Target, a DUF2007 domain-containing protein: MISKLSREDRIIWIDPREADDLIALLRLVGITCGAPTAGTQPGEVCIPLPDNAGDSELSRAEAILSEFNRMRSTRAMHQAQEN

Starting design, a 94-residue minibinder: SSELAKEVKRELFKALARLLKIVAKNEEADEKILRAITIFYYVLSRKEGKLSEEDKEELRQAMEDFKQAAEENGLIEEPAEEFIELLEEFIEEN

Co-folded model of the target and the binder:
């Protein structure tokens, strides 16, 4: 699953196994996200971003999420190459 | 033999927490700083024991990017310098 951020809805969809780590980091850098709720599918949770988040705060959250996605993808690729 | 590595990692997490507080208070922390911090957090918060060579390379690159971005934005503070010193030691010990 590739995690996504909707700027319009102020929601992140992410794998439940990674949600706690992402939430912790977002809160530590000052982005007050809410508790995860069930997503639209069983392998997915929703993380609400602040209702009043502006473009700057959404871009900060998106940069963090993008790096989370890159780190996961890079490790999966390198592990396959080592096998 | 891993008692020293555990102590360095504990101090590293304390330093990371102080760094994250500075970033949280600075609304001007740019995208480069946020990406580097995400890499530090992602790699260091995993519970998999030893760092792979890939992890070390990722941390070294993120450290260089962080230093450059922090200097460009005037965000060089004692907690950031302390974190970098501990991170370099952690990489060498692992």

The site is mostly helical, with hydrophobic target residues L25, L28, V29, F68 and M71 among the charged E18, D21, R60, E67, R70 and R75. Binder helix 2 lies across it, flanked by helices 1 and 3. All structures and effects on binding described here are computed, not measured. Mutations are always in the binder.

The first variant combines I37V and E54L. In helix 2, I37 grazes target L25; in helix 3, E54 lies against target H78 and hydrogen-bonds to it. In a word, the prediction is better, and both mutations are carried forward. V37 has no steady contact, while L54 rests on target T74 and H78. Binder E58 gains a salt bridge to target R75, and binder R46 loses one to target D21. Leucine's nonpolar packing may explain the gain, but neither mutation is tested alone.

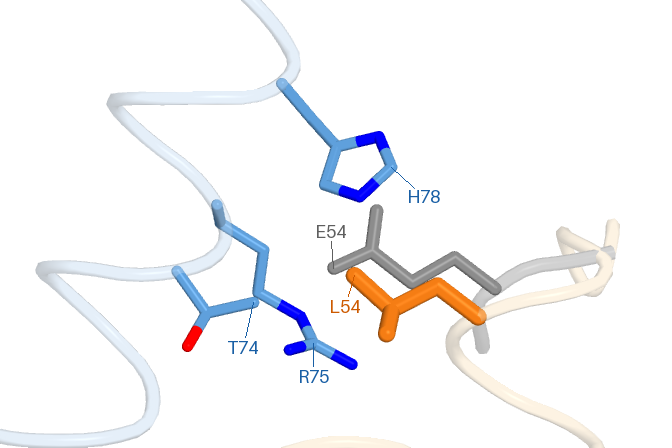
E54L beside target T74, R75 and H78, with the old side chain in gray, the new in orange and target residues in blue. Dashes in these pictures mark polar contacts in a single prediction; the text goes by what most predictions agree on, which may be fewer bonds.

N26L replaces a loop asparagine that brushes target R60. The expectation is that binding stays about the same, and the mutation is not kept. Leucine finds no lasting partner, suggesting that this side chain contributes little.

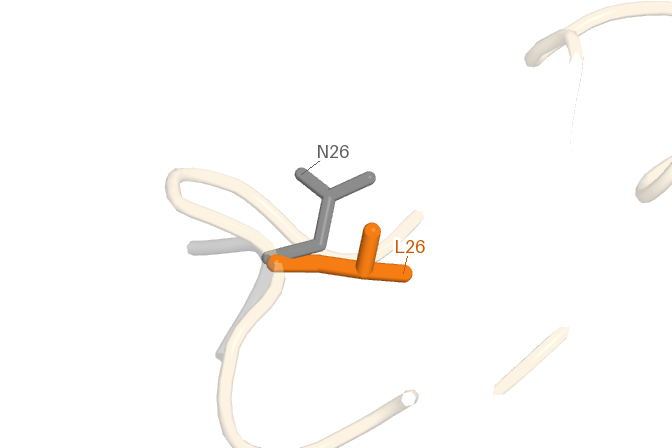
N26L, with no target residue close enough to draw.

E31W and E58K replace a helix 2 glutamate lying against target A63 and a helix 3 glutamate salt-bridged to target R70 and R75. Upon these mutations, the complex is predicted to form far less readily, and both are dropped. No reliable bound arrangement emerges. Lysine may be repelled by the arginines, although the bulky tryptophan could also be responsible.

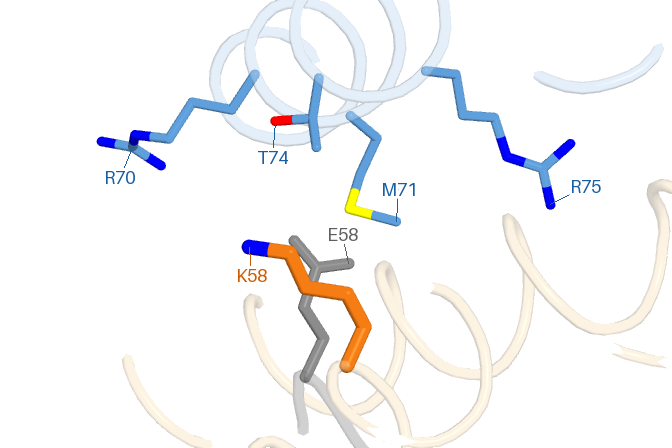
E58K with target R70, M71, T74 and R75.

A24S alters a helix 1 contact with target V29, and Y41V a helix 2 contact with target L25. When they enter the best design so far, predicted binding holds steady, and neither is kept. S24 skims target L28, V29 and G30, and V41 still meets L25. Contacts lapse elsewhere, including the hydrogen bond from binder Y42 to target E18, yet the ring at 41 seems dispensable.

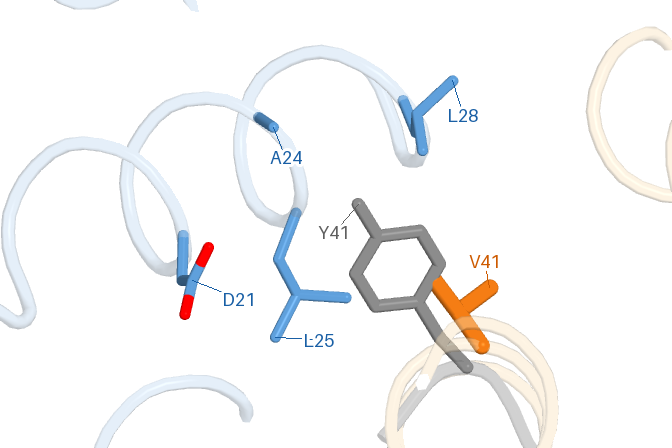
Y41V with target D21, A24, L25 and L28.

The next variant pairs Y41M, at the contact with target L25, with E58K, at the bridges to target R70 and R75. The computed result is a large loss of binding, and the variant is discarded. The binder cannot be placed with confidence. Suspicion falls on the charge reversal shared with the earlier loss, though methionine's effect is not isolated.

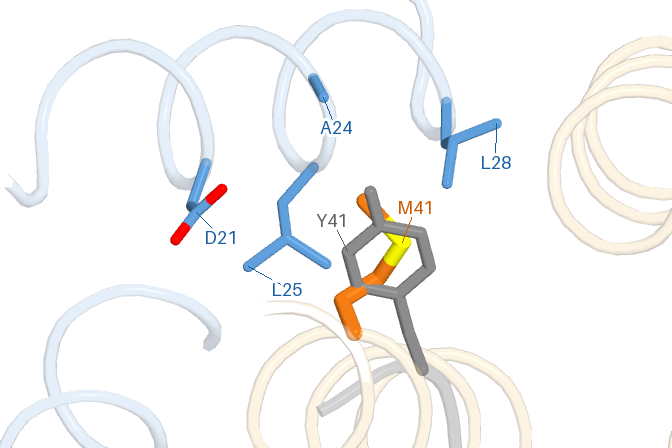
Y41M with target D21, A24, L25 and L28.

A24W enlarges the alanine on target V29, while R35Y replaces a helix 2 arginine that touches target A63 and forms a salt bridge with target E67. As modelled, the pair appears to compromise binding severely and is dropped. The bound geometry is uncertain; crowding at 24 and loss of the charge pair are both plausible causes.

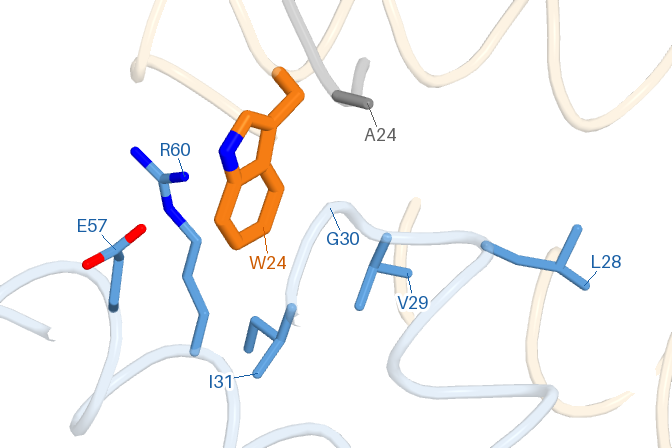
A24W with target L28, V29, G30 and R60.

A24R and E58R put arginines at the contact with target V29 and at the bridges to target R70 and R75. In brief, predicted binding is far worse, and neither is kept. R24 lies against target L28, V29 and G30, while R58 meets target M71 and hydrogen-bonds to target T74. The bridges from 58 disappear, as does that between binder D55 and target R75, and the new contacts probably cannot compensate.

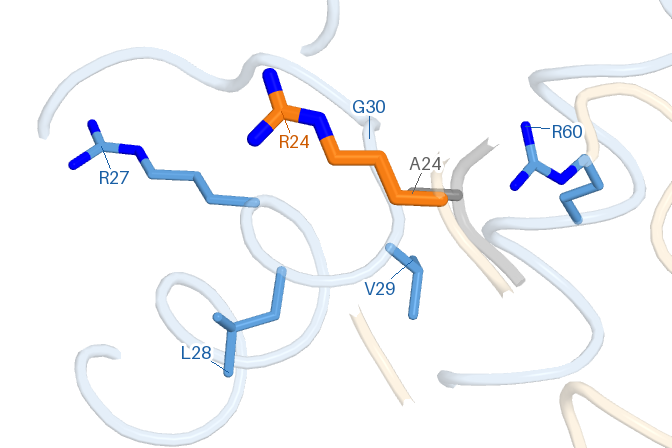
A24R with target R27, L28, V29, G30 and R60.

V43I lengthens a helix 2 valine that only just reaches target M71 and R75. The expectation is that it strengthens binding, and it is carried forward. Isoleucine settles against M71, so its extra carbon probably closes a small hydrophobic gap.

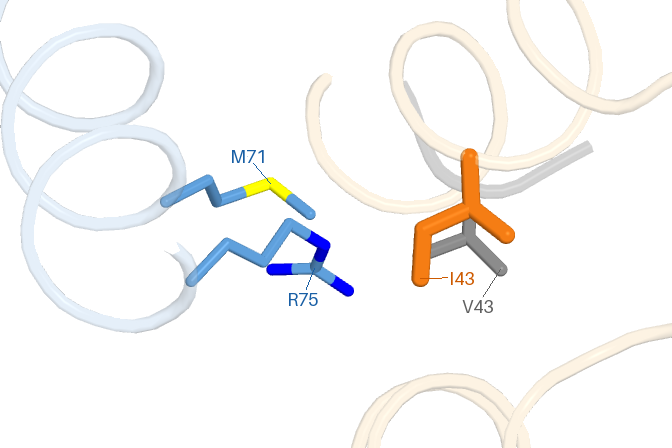
V43I with target M71 and R75.

N26S and S45L change residues in glancing contact with target R60 and D21, respectively. With both present, the modelled complex forms about as readily, and neither is retained. S26 still brushes R60, while L45, in helix 2, presses against D21. Further contacts appear without evident benefit, perhaps because leucine is a poor partner for a carboxylate.

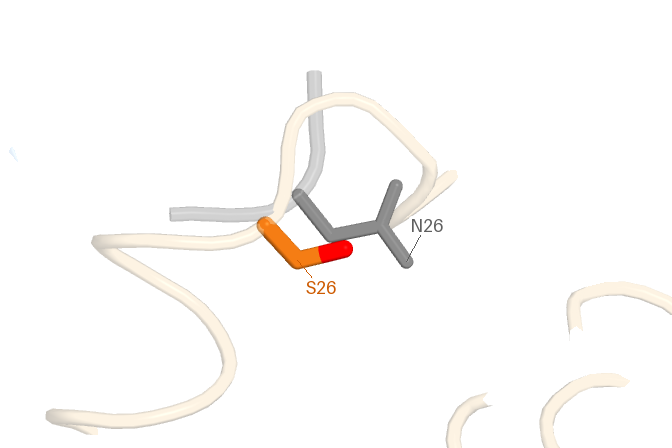
N26S, with no target residue near enough to show.

T38H replaces a helix 2 threonine nestled among target L25, I64, E67 and F68, and S45K a serine grazing target D21. When they are introduced, predicted binding declines sharply, and both are dropped. No dependable complex is obtained. Histidine may be too large for the threonine's niche, but the lysine could contribute.

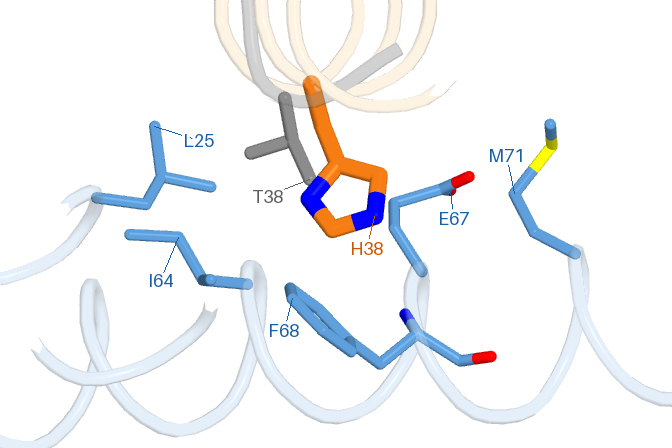
T38H with target L25, I64, E67, F68 and M71.

L34D replaces a helix 2 leucine resting on target R60, and T38W the same enclosed threonine. The computed result is a large loss relative to the best design so far, and the pair is discarded. The binder's position is unresolved. Tryptophan probably overfills the space, while aspartate gives up nonpolar packing, even though its charge complements arginine.

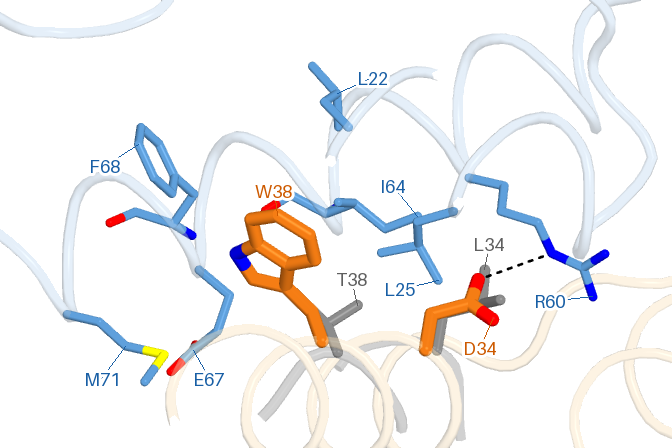
T38W and L34D with target L25, R60, I64, E67 and F68.

A17H changes a helix 1 alanine with no steady target contact, and I39V trims a helix 2 isoleucine lying on target E67 and M71. The pair appears to boost predicted binding, and both are carried forward. H17 reaches target L28, and V39 keeps both partners. The added packing or a better fit of the smaller valine could account for the gain.

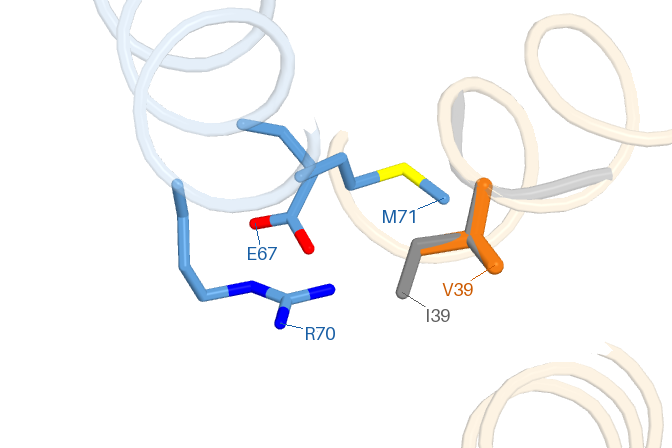
I39V with target E67, R70 and M71.

R35K replaces the arginine that touches target A63, hydrogen-bonds to target S66 and pairs with target E67. In a word, the prediction is neutral, and arginine stays. Lysine lies against A63 and E67 without either polar bond, suggesting that those bonds are not essential.

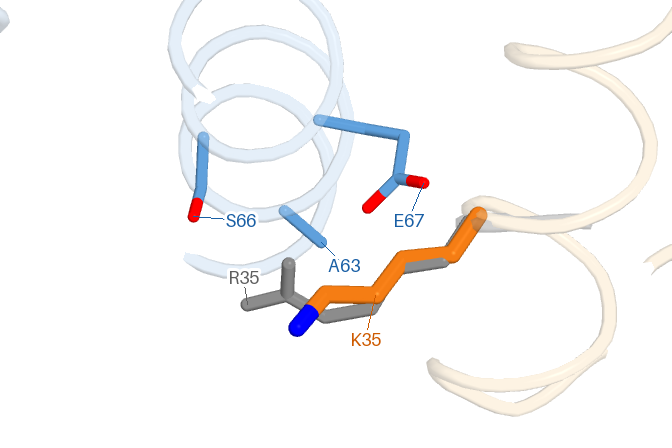
R35K with target A63, S66 and E67.

D30L changes a loop aspartate lacking steady target contact, and E58D shortens the acid bridging target R70 and R75. Binding is expected to be essentially unchanged, and neither is kept. L30 meets target V29 and R60, while D58 touches target M71 and retains the R75 bridge. Binder L20, A24 and E31 lose packing contacts, which may offset the gains.

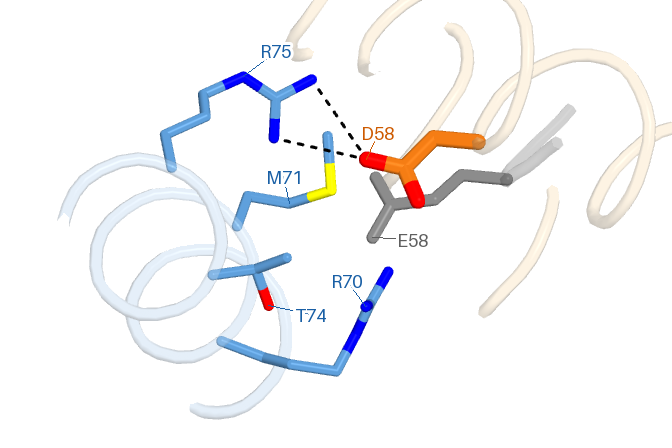
E58D with target R70, M71, T74 and R75.

I43Q puts an amide in place of the isoleucine on target M71. Upon this mutation, the complex is predicted to form less readily, so isoleucine stays. Glutamine loses M71 and only skims target R75, which binder L54 also ceases to pack against. Together with V43I, this suggests that position 43 needs nonpolar reach toward the methionine.

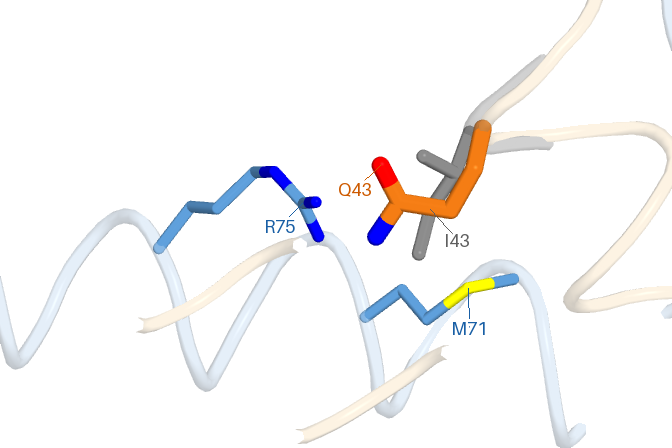
I43Q with target M71 and R75.

R35K and E58D are next combined, altering the arginine on target A63, S66 and E67 and the glutamate on target R70 and R75. When both are introduced, computed binding holds steady, and neither is adopted. K35 rests on A63 and E67, while D58 keeps both bridges and touches target M71. Charge seems to matter more than length at 58.

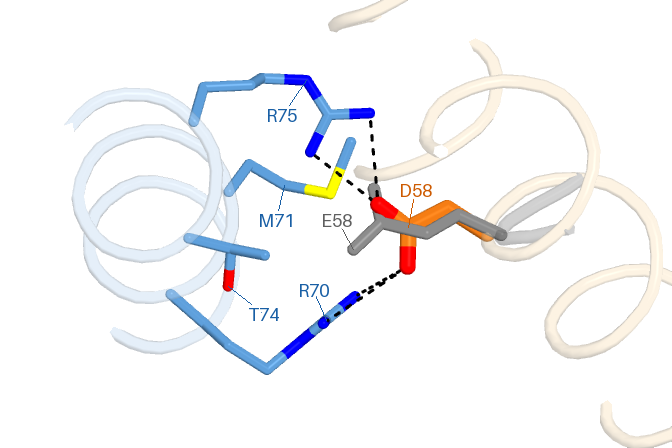
E58D beside target R70, M71, T74 and R75.

M63W in helix 3 and A80T in helix 4 change residues with no persistent target contact. The predicted result is parity with the best design so far, which is left unchanged. Neither new side chain engages the target, probably explaining the lack of effect.

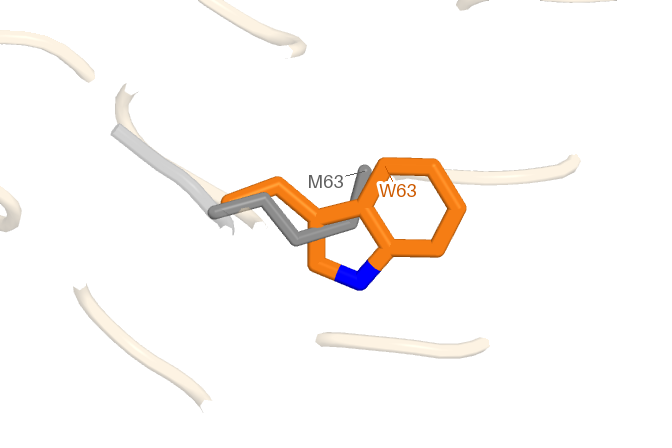
M63W, with no target residue within drawing range.

T38F enlarges the threonine against target L25, E67 and F68, and E58N removes the charge paired with target R70 and R75. In the calculation, the pair appears to compromise binding badly and is dropped. No trustworthy placement results. Crowding at 38, lost salt bridges or both could be the cause.

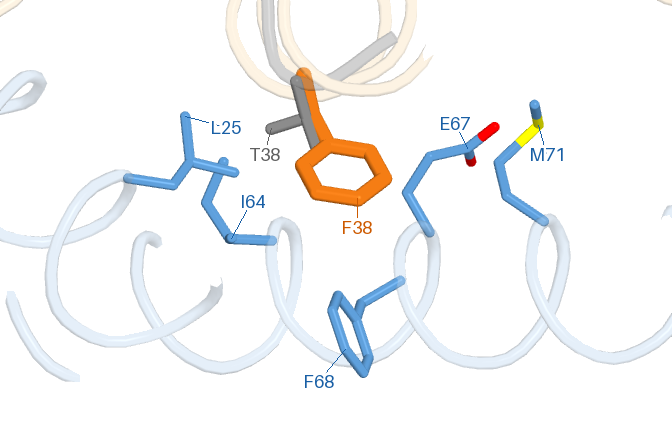
T38F with target L25, I64, E67, F68 and M71.

L20I alters a helix 1 leucine on target L25 and L28, and Y41H the tyrosine on target D21, L25 and L28. Summed up, the prediction is neutral, and neither is kept. I20 preserves both contacts, H41 retains only L25, and binder A24 gains a backbone hydrogen bond to target R60. Touching L25 may be most of what position 41 has to do.

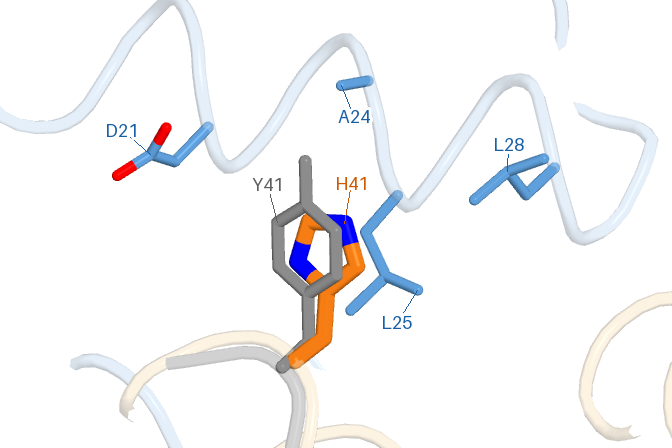
Y41H with target D21, A24, L25 and L28.

The best design overall carries A17H, I37V, I39V, V43I and E54L. It is predicted to bind far better than the starting design, with a confidently modelled interface.

Final design: SSELAKEVKRELFKALHRLLKIVAKNEEADEKILRAVTVFYYILSRKEGKLSELDKEELRQAMEDFKQAAEENGLIEEPAEEFIELLEEFIEEN

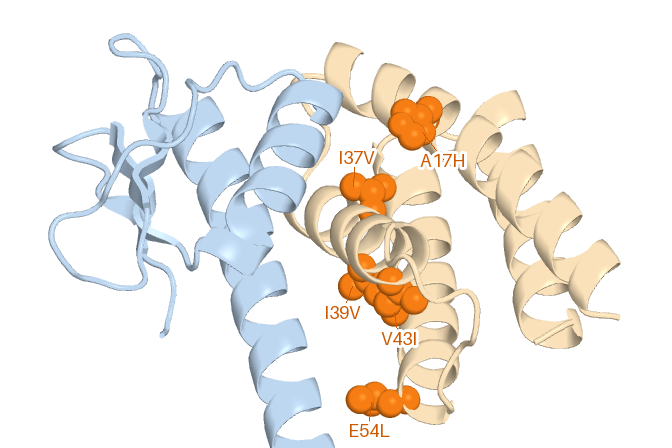
The final complex, with the target in pale blue, the binder in pale orange and side chains that differ from the start as orange spheres.

The predictions favor a binder whose helix 2 fits closely over the target's hydrophobic patch: L34 on target R60 and I64, a small T38 among target L25, E67 and F68, and V39, Y42 and I43 around target M71. The clearest preference is at 43, where isoleucine outperforms both valine and glutamine. On one flank, binder H17, L20 and A24 cover target L25, L28 and V29. On the other, binder L54 lies along target T74, R75 and H78, while acids at 55 and 58 pair with target R75 and, from 58, R70. Lysine at 35, aspartate at 58 and smaller residues at 41 appear tolerated.

The predictions disfavor glutamine at 43, rings at 38 and loss of the negative charge at 58, and possibly bulky residues at 24. Apart from position 43, these cautions are inferred from paired mutations.